# Designing a minibinder for a Providencia ComEA protein

The target is a ComEA family DNA-binding protein from Providencia.

Target sequence: MAKKIEPEKATAAVIQEKQVSNNSPSTSHGQSDKVNINLAGEEELAEKLTGIGRQKAKAIVEYRQKYGAFNSIENILEVQGIGPAFLEKNKDKLTL

Starting binder: MSFEEERERRRRIIRRILIILKRLVWRFRRYAEERGGDMSEAVEILISIIDYLDDFLFYFDYLNN

Folding the sequences together gives this model.
Amino acid sequence: MAKKIEPEKATAAVIQEKQVSNNSPSTSHGQSDKVNINLAGEEELAEKLTGIGRQKAKAIVEYRQKYGAFNSIENILEVQGIGPAFLEKNKDKLTL
Amino acid sequence: MSFEEERERRRRIIRRILIILKRLVWRFRRYAEERGGDMSEAVEILISIIDYLDDFLFYFDYLNN
């Protein structure tokens, strides 16, 4: 039972899952408290972030679809309707 | 260049100026926080003005399109 561990490779699979897949749940344990501005949809943005409705959440999604993924949290200010007050209130909730 | 094209160019310039202002005020806020000073109240007023203008332009464009 305890001896059927495959030789030396079992932990590598777990580590691989945690490091490689950004579409995997490797970031989800911290993501439950944070919103990824490059991956979150309109509903998640509007629901989890303070100070925006669906129209502004849509603007964020449309901006990144048109101009590409955000390279830093500060770059969300490029989105019309997203200002420094929003970023101050939500900066601890946001991730790339 | 037509009147409509000049108006659209001015709107793009205004939007670009606003983005610069949003970044500058955000960086001032961060600077004030690191110093622990009382500048945060003045910076909050500035943020409110800039956010108001940004919201006005956002909703004005949305409603007029």

Every structure and binding outcome here is a prediction from a modeled interface, not a measurement.

## Target K91 and the glycine loop

What do R15N and R29Y do to the starting binder? In its first helix, R15 hydrogen-bonds to target Q80, and R29 forms a salt bridge with target E88.

Prediction: Binding is much stronger, and this mutant becomes the running best. N15 only grazes Q80, while Y29 rests on E88 and hydrogen-bonds to target K91. Binder V25 also meets target P84. Removing a positive charge near K91 may help, though neither change is tested alone.

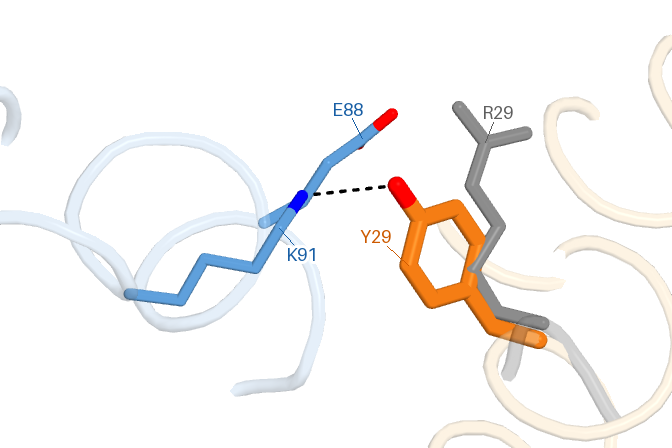
R29Y beside target E88 and K91, with the old side chain gray, the new one orange and target residues blue. In every panel, a dashed line is a polar contact in that particular model; a bond that most other predictions lack is treated as absent in the text.

What follows from E33Q and D54M? Binder E33 pairs with target K91, and D54, in the second helix, hydrogen-bonds to the backbone of target loop residues G81 and I82.

Prediction: The mutant scores far below the running best, with no reliable placement on the target. Glutamine lacks the charge and methionine cannot replace those hydrogen bonds; either loss could matter.

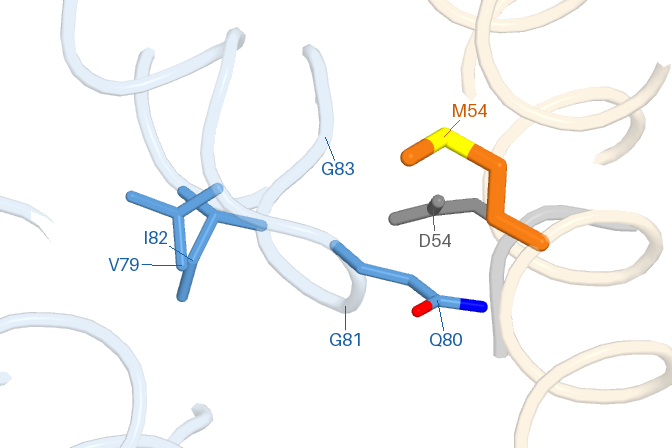
D54M, overlaid on the earlier pose, with target V79 through G83.

How do K22M and W26R fare? Binder K22 hydrogen-bonds to the backbone of target L77, V79 and I82. W26 lies against target E74, L77, P84, L87 and E88.

Prediction: The pair is very harmful, and the model finds no convincing complex. Methionine cannot donate lysine's hydrogen bonds, and arginine probably suits the nonpolar patch poorly.

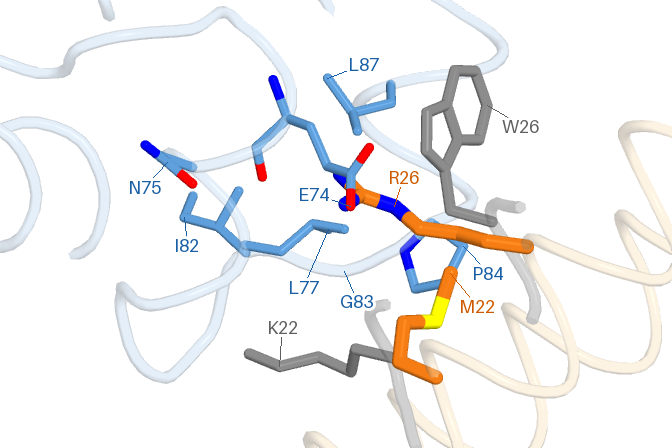
K22M and W26R, overlaid on the earlier pose, near target L77, I82, P84 and L87.

## Target P84 and the acidic helix

What about E44K and I50M, both in the second helix? Binder E44 sits near the like-charged target E88, and I50 touches target P84.

Prediction: Binding is weaker. K44 finds no lasting partner, M50 still touches P84, and Y29 loses its bond to target K91. Removing the apparent repulsion does not pay off in this combination.

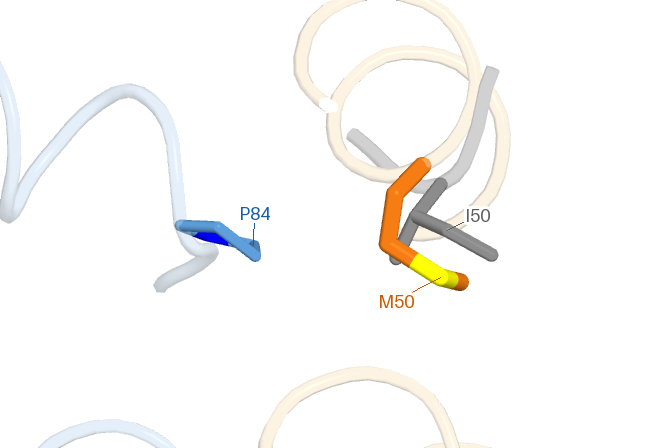
I50M beside target P84.

How do N15L, R23Y, W26Y and I50T work together? Binder N15 grazes target Q80, R23 forms salt bridges with target E74 and E78, and W26 and I50 share target P84.

Prediction: The mutant is less likely to bind. All the new side chains touch the target, but Y23 cannot form salt bridges, and binder Y29 and E33 lose their bonds to target K91. Lost charge pairing may outweigh the new packing.

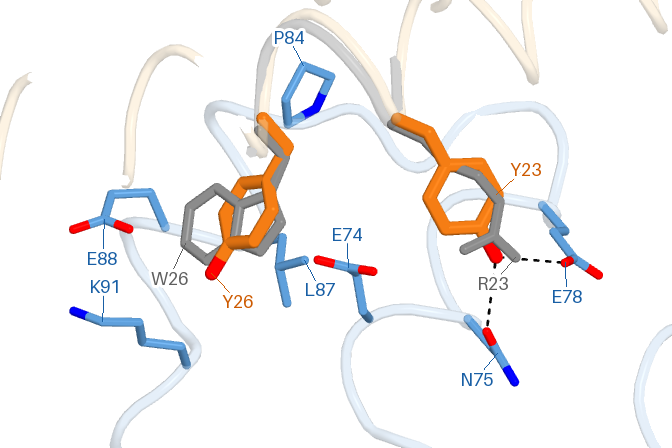
W26Y and R23Y with target residues including E74, E78, P84 and L87.

What happens with R23W and E33L? Both old residues form salt bridges, R23 with target E74 and E78, and E33 with target K91.

Prediction: The score falls far below the running best. W23 merely brushes target E74 and L77, and L33 makes no stable contact. These charged target sites seem to prefer oppositely charged partners.

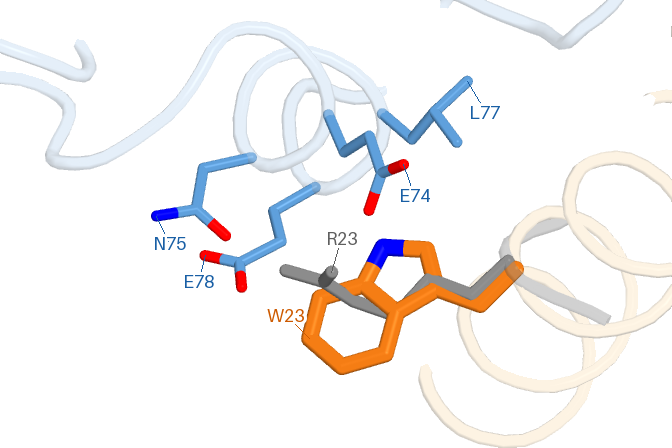
R23W near target E74, N75, L77 and E78.

What comes of R30K and Y62L? Binder R30 has no consistent contact, and Y62, late in the second helix, just reaches target Q55.

Prediction: Binding is stronger, and both changes join the running best. K30 takes over the salt bridge to target E74 from R23, while L62 settles against Q55. The compact leucine may fit better, but its share cannot be separated from the lysine's.

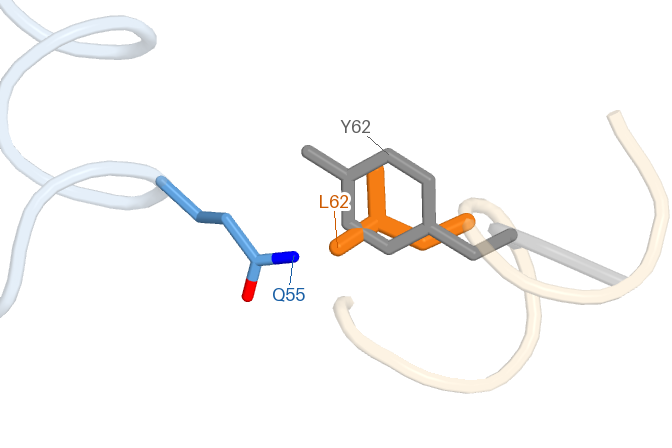
Y62L beside target Q55.

## The faces of both binder helices

How does the binder respond to I50W, D54W, F58H and Y59Q? I50 touches target P84, D54 holds the target loop's backbone, F58 spans target Q55, K56, A59, Q80 and G81, and Y59 leans on target K56.

Prediction: The mutant is far less likely to bind, and its position is uncertain. Bulky tryptophans may crowd the loop, while the more polar replacements may weaken packing.

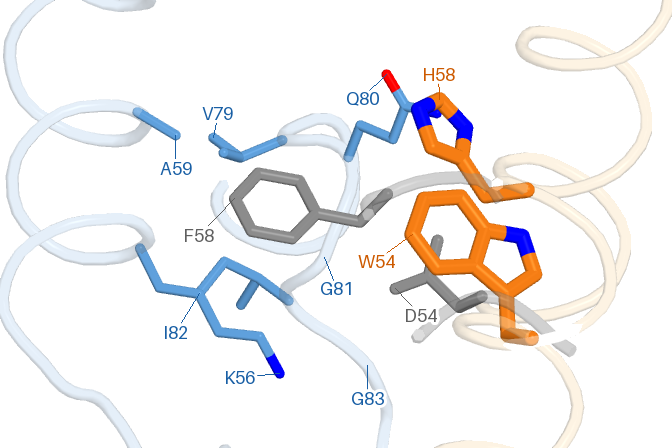
F58H and D54W, overlaid on the earlier pose, near target K56, A59 and V79 through G83.

What is the effect of E33K and D51G? Binder E33 pairs with target K91. D51 lies against target G83 and A85 and hydrogen-bonds to the A85 backbone.

Prediction: Binding is much weaker. K33 brings a like charge to K91, and G51 loses hold of the target. Repulsion and the missing hydrogen bond probably both contribute, and glycine can also loosen a helix.

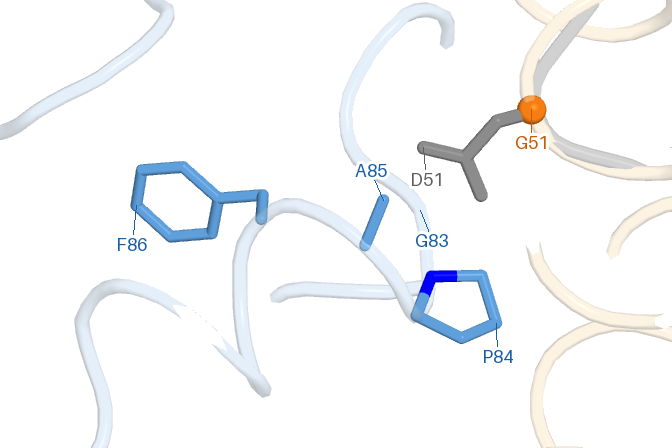
D51G beside target G83, P84, A85 and F86.

Where do W26H, K30R, E44R and D54Y lead? Binder W26 covers the patch around target L77 and L87, K30 pairs with target E74, E44 is near target E88, and D54 bonds to the target loop.

Prediction: The set is very harmful, yielding no dependable binding arrangement. Histidine offers less nonpolar surface, and this replacement of D54 again removes a carboxylate that seems suited to the backbone.

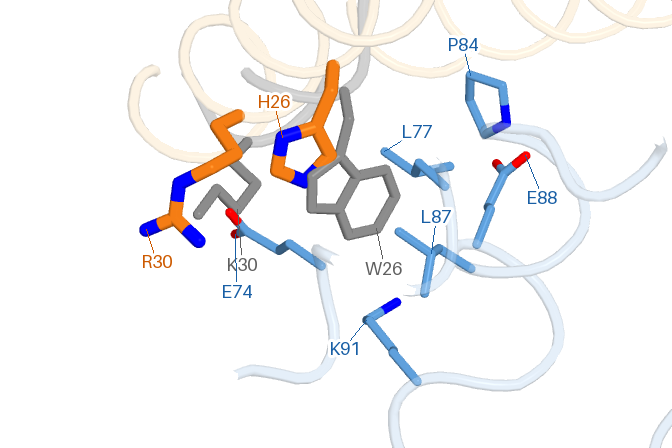
W26H and K30R, overlaid on the earlier pose, near target E74, L77, L87 and E88.

What do Y29L and K30Y do? Binder Y29 touches target E88 and hydrogen-bonds to target K91, while K30 pairs with target E74.

Prediction: The mutant scores below the running best. L29 keeps E88 but cannot bond to K91, and Y30 has no steady partner. Binder R23 and R27 pair with E74 instead, apparently without making up the loss.

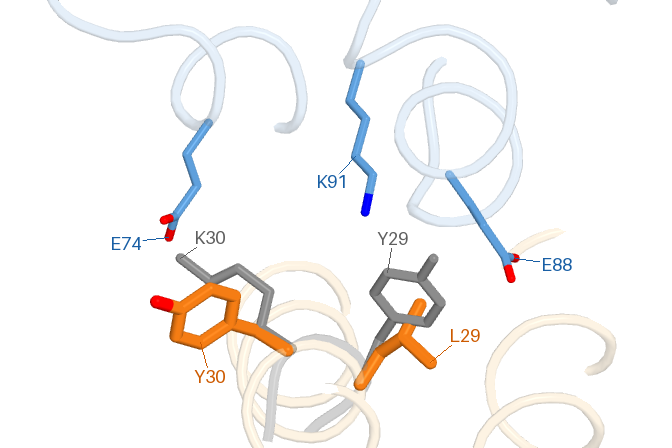
Y29L and K30Y near target E74, E88 and K91.

## The interface and its surroundings

What results from E8K, S40L, A42I and F56A? None of these binder residues touches the target consistently.

Prediction: The changes are helpful, and all are carried into the running best. The new side chains also stay off the target, but binder R23 and R27 gain salt bridges to target E74. An indirect effect on helix packing is possible; the contacts do not reveal the cause.

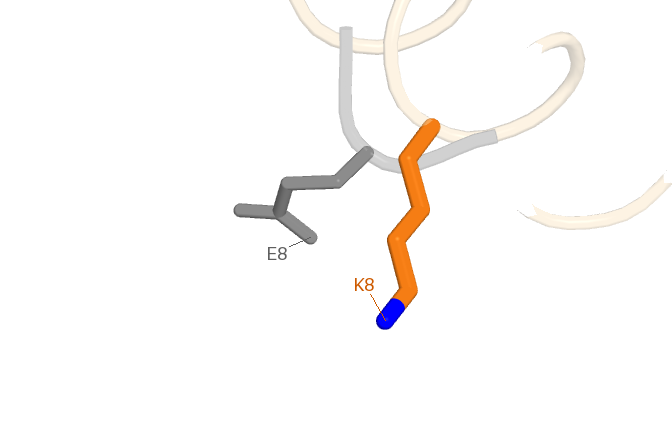
E8K, with no target residue close enough to draw.

How do R23M and W26F compare? Binder R23 pairs with target E74 and E78, and W26 stretches from target L77 to E88 and K91.

Prediction: Binding is weaker. M23 touches target L77 and E78 without salt bridges, and F26 no longer reaches E88 or K91. Both the charge and the larger ring may be useful.

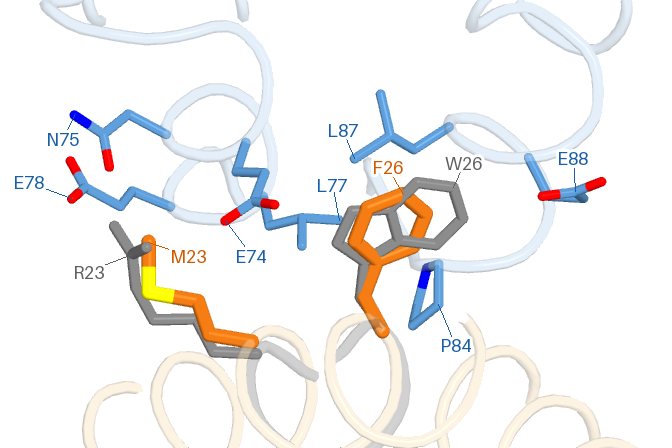
W26F and R23M near target E74, L77, E78, L87 and E88.

What happens under Y29K, E44D, I50L and F58Q? Binder Y29 touches target E88, with E44 nearby. I50 meets target P84, and F58 covers target Q55, K56, Q80 and G81.

Prediction: The mutant is much less likely to bind. K29 hardly reaches E88, D44 and L50 lack stable contacts, and Q58 retains only Q80. Binder Y59 and L62 also let go, suggesting that F58 supports its neighbors.

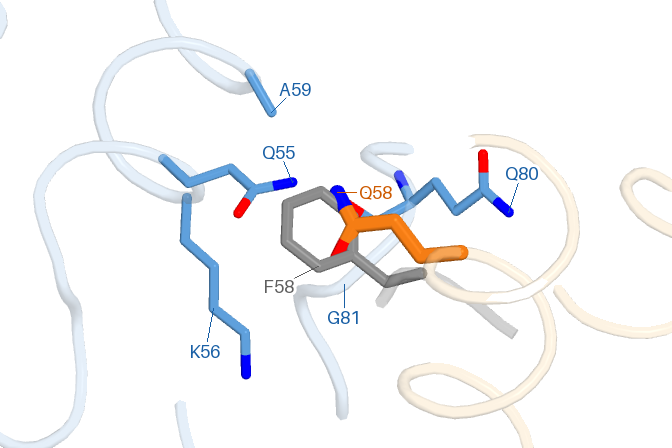
F58Q near target Q55, K56, A59, Q80 and G81.

## Target Q80 and the loop backbone

What do K22E and E44H bring? Binder K22 donates hydrogen bonds to the target backbone, and E44 lies near target E88.

Prediction: The score drops far below the running best, and no trustworthy complex emerges. Glutamate probably repels the backbone carbonyl oxygens that lysine satisfies.

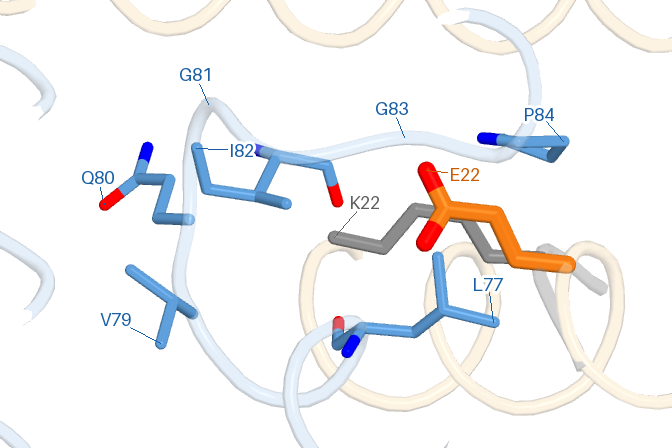
K22E, overlaid on the earlier pose, near target L77 and V79 through P84.

What about E4K and D61T? Binder E4 has no regular target contact, while D61 hydrogen-bonds to target Q80.

Prediction: The pair is harmless but no improvement, so the running best stays. K4 remains off the target and T61 only skims Q80, suggesting that this hydrogen bond contributes little.

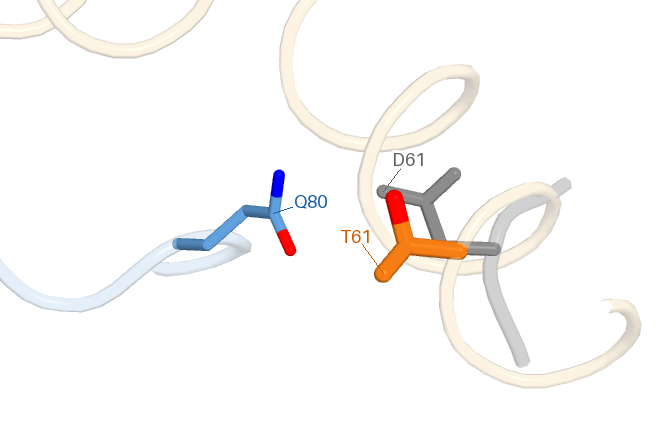
D61T beside target Q80.

And M39K with D61T? Binder M39 makes no lasting contact, and D61 bonds to target Q80.

Prediction: Binding is about the same, and neither change is kept. K39 gains no partner, and the bond to Q80 again appears dispensable.

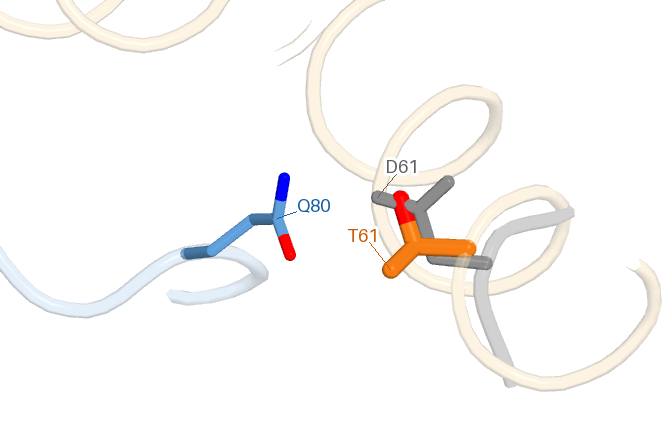
D61T with target Q80.

How do K22M and D55E turn out? Binder K22 bonds to the backbone of target L77, V79 and I82, and binder D55 pairs with target K56.

Prediction: Binding is far weaker, with no well-defined placement. E55 keeps its charge, so losing lysine's hydrogen bonds is the likelier cause, as the other K22 mutants also suggest.

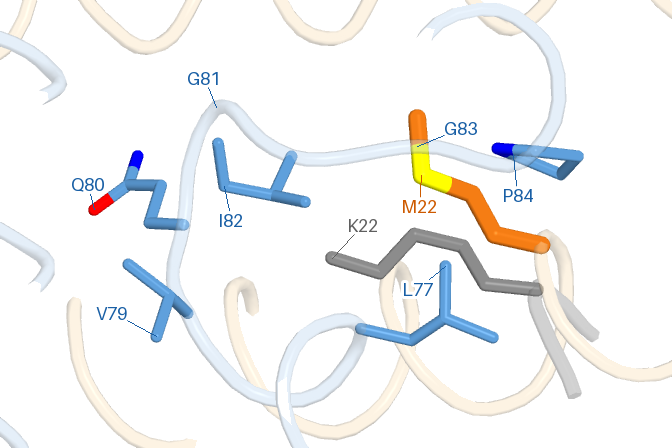
K22M near target L77 and V79 through P84.

## What the target wants

The best design carries E8K, R15N, R29Y, R30K, S40L, A42I, F56A and Y62L. It is predicted to bind far more strongly than the start, with a confidently modeled interface.

Final binder: MSFEEERKRRRRIINRILIILKRLVWRFYKYAEERGGDMLEIVEILISIIDYLDDALFYFDLLNN

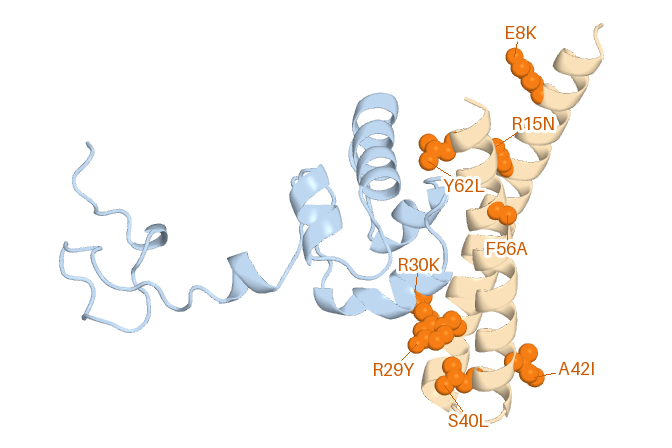
The final complex, with the target pale blue, the binder pale orange and changed side chains as orange spheres.

Although the changes always come in groups, the predictions favor a consistent pattern. Binder K22, D51 and D54 supply charged hydrogen-bonding groups to the target backbone in and around the glycine loop. Large aromatics, W26 and F58, cover the target's L77/P84/L87 patch and Q55/K56 surface, supported by Y29, I50 and L62. Positive R23, R27 and K30 meet the acidic helix bearing target E74 and E78, while negative E33 and D55 pair with target K91 and K56.

The predictions disfavor removing the charges at binder positions 22, 23, 33, 51 and 54, or shrinking the rings at 26 and 58. Position 61 tolerates threonine, and positions away from the interface are worth exploring.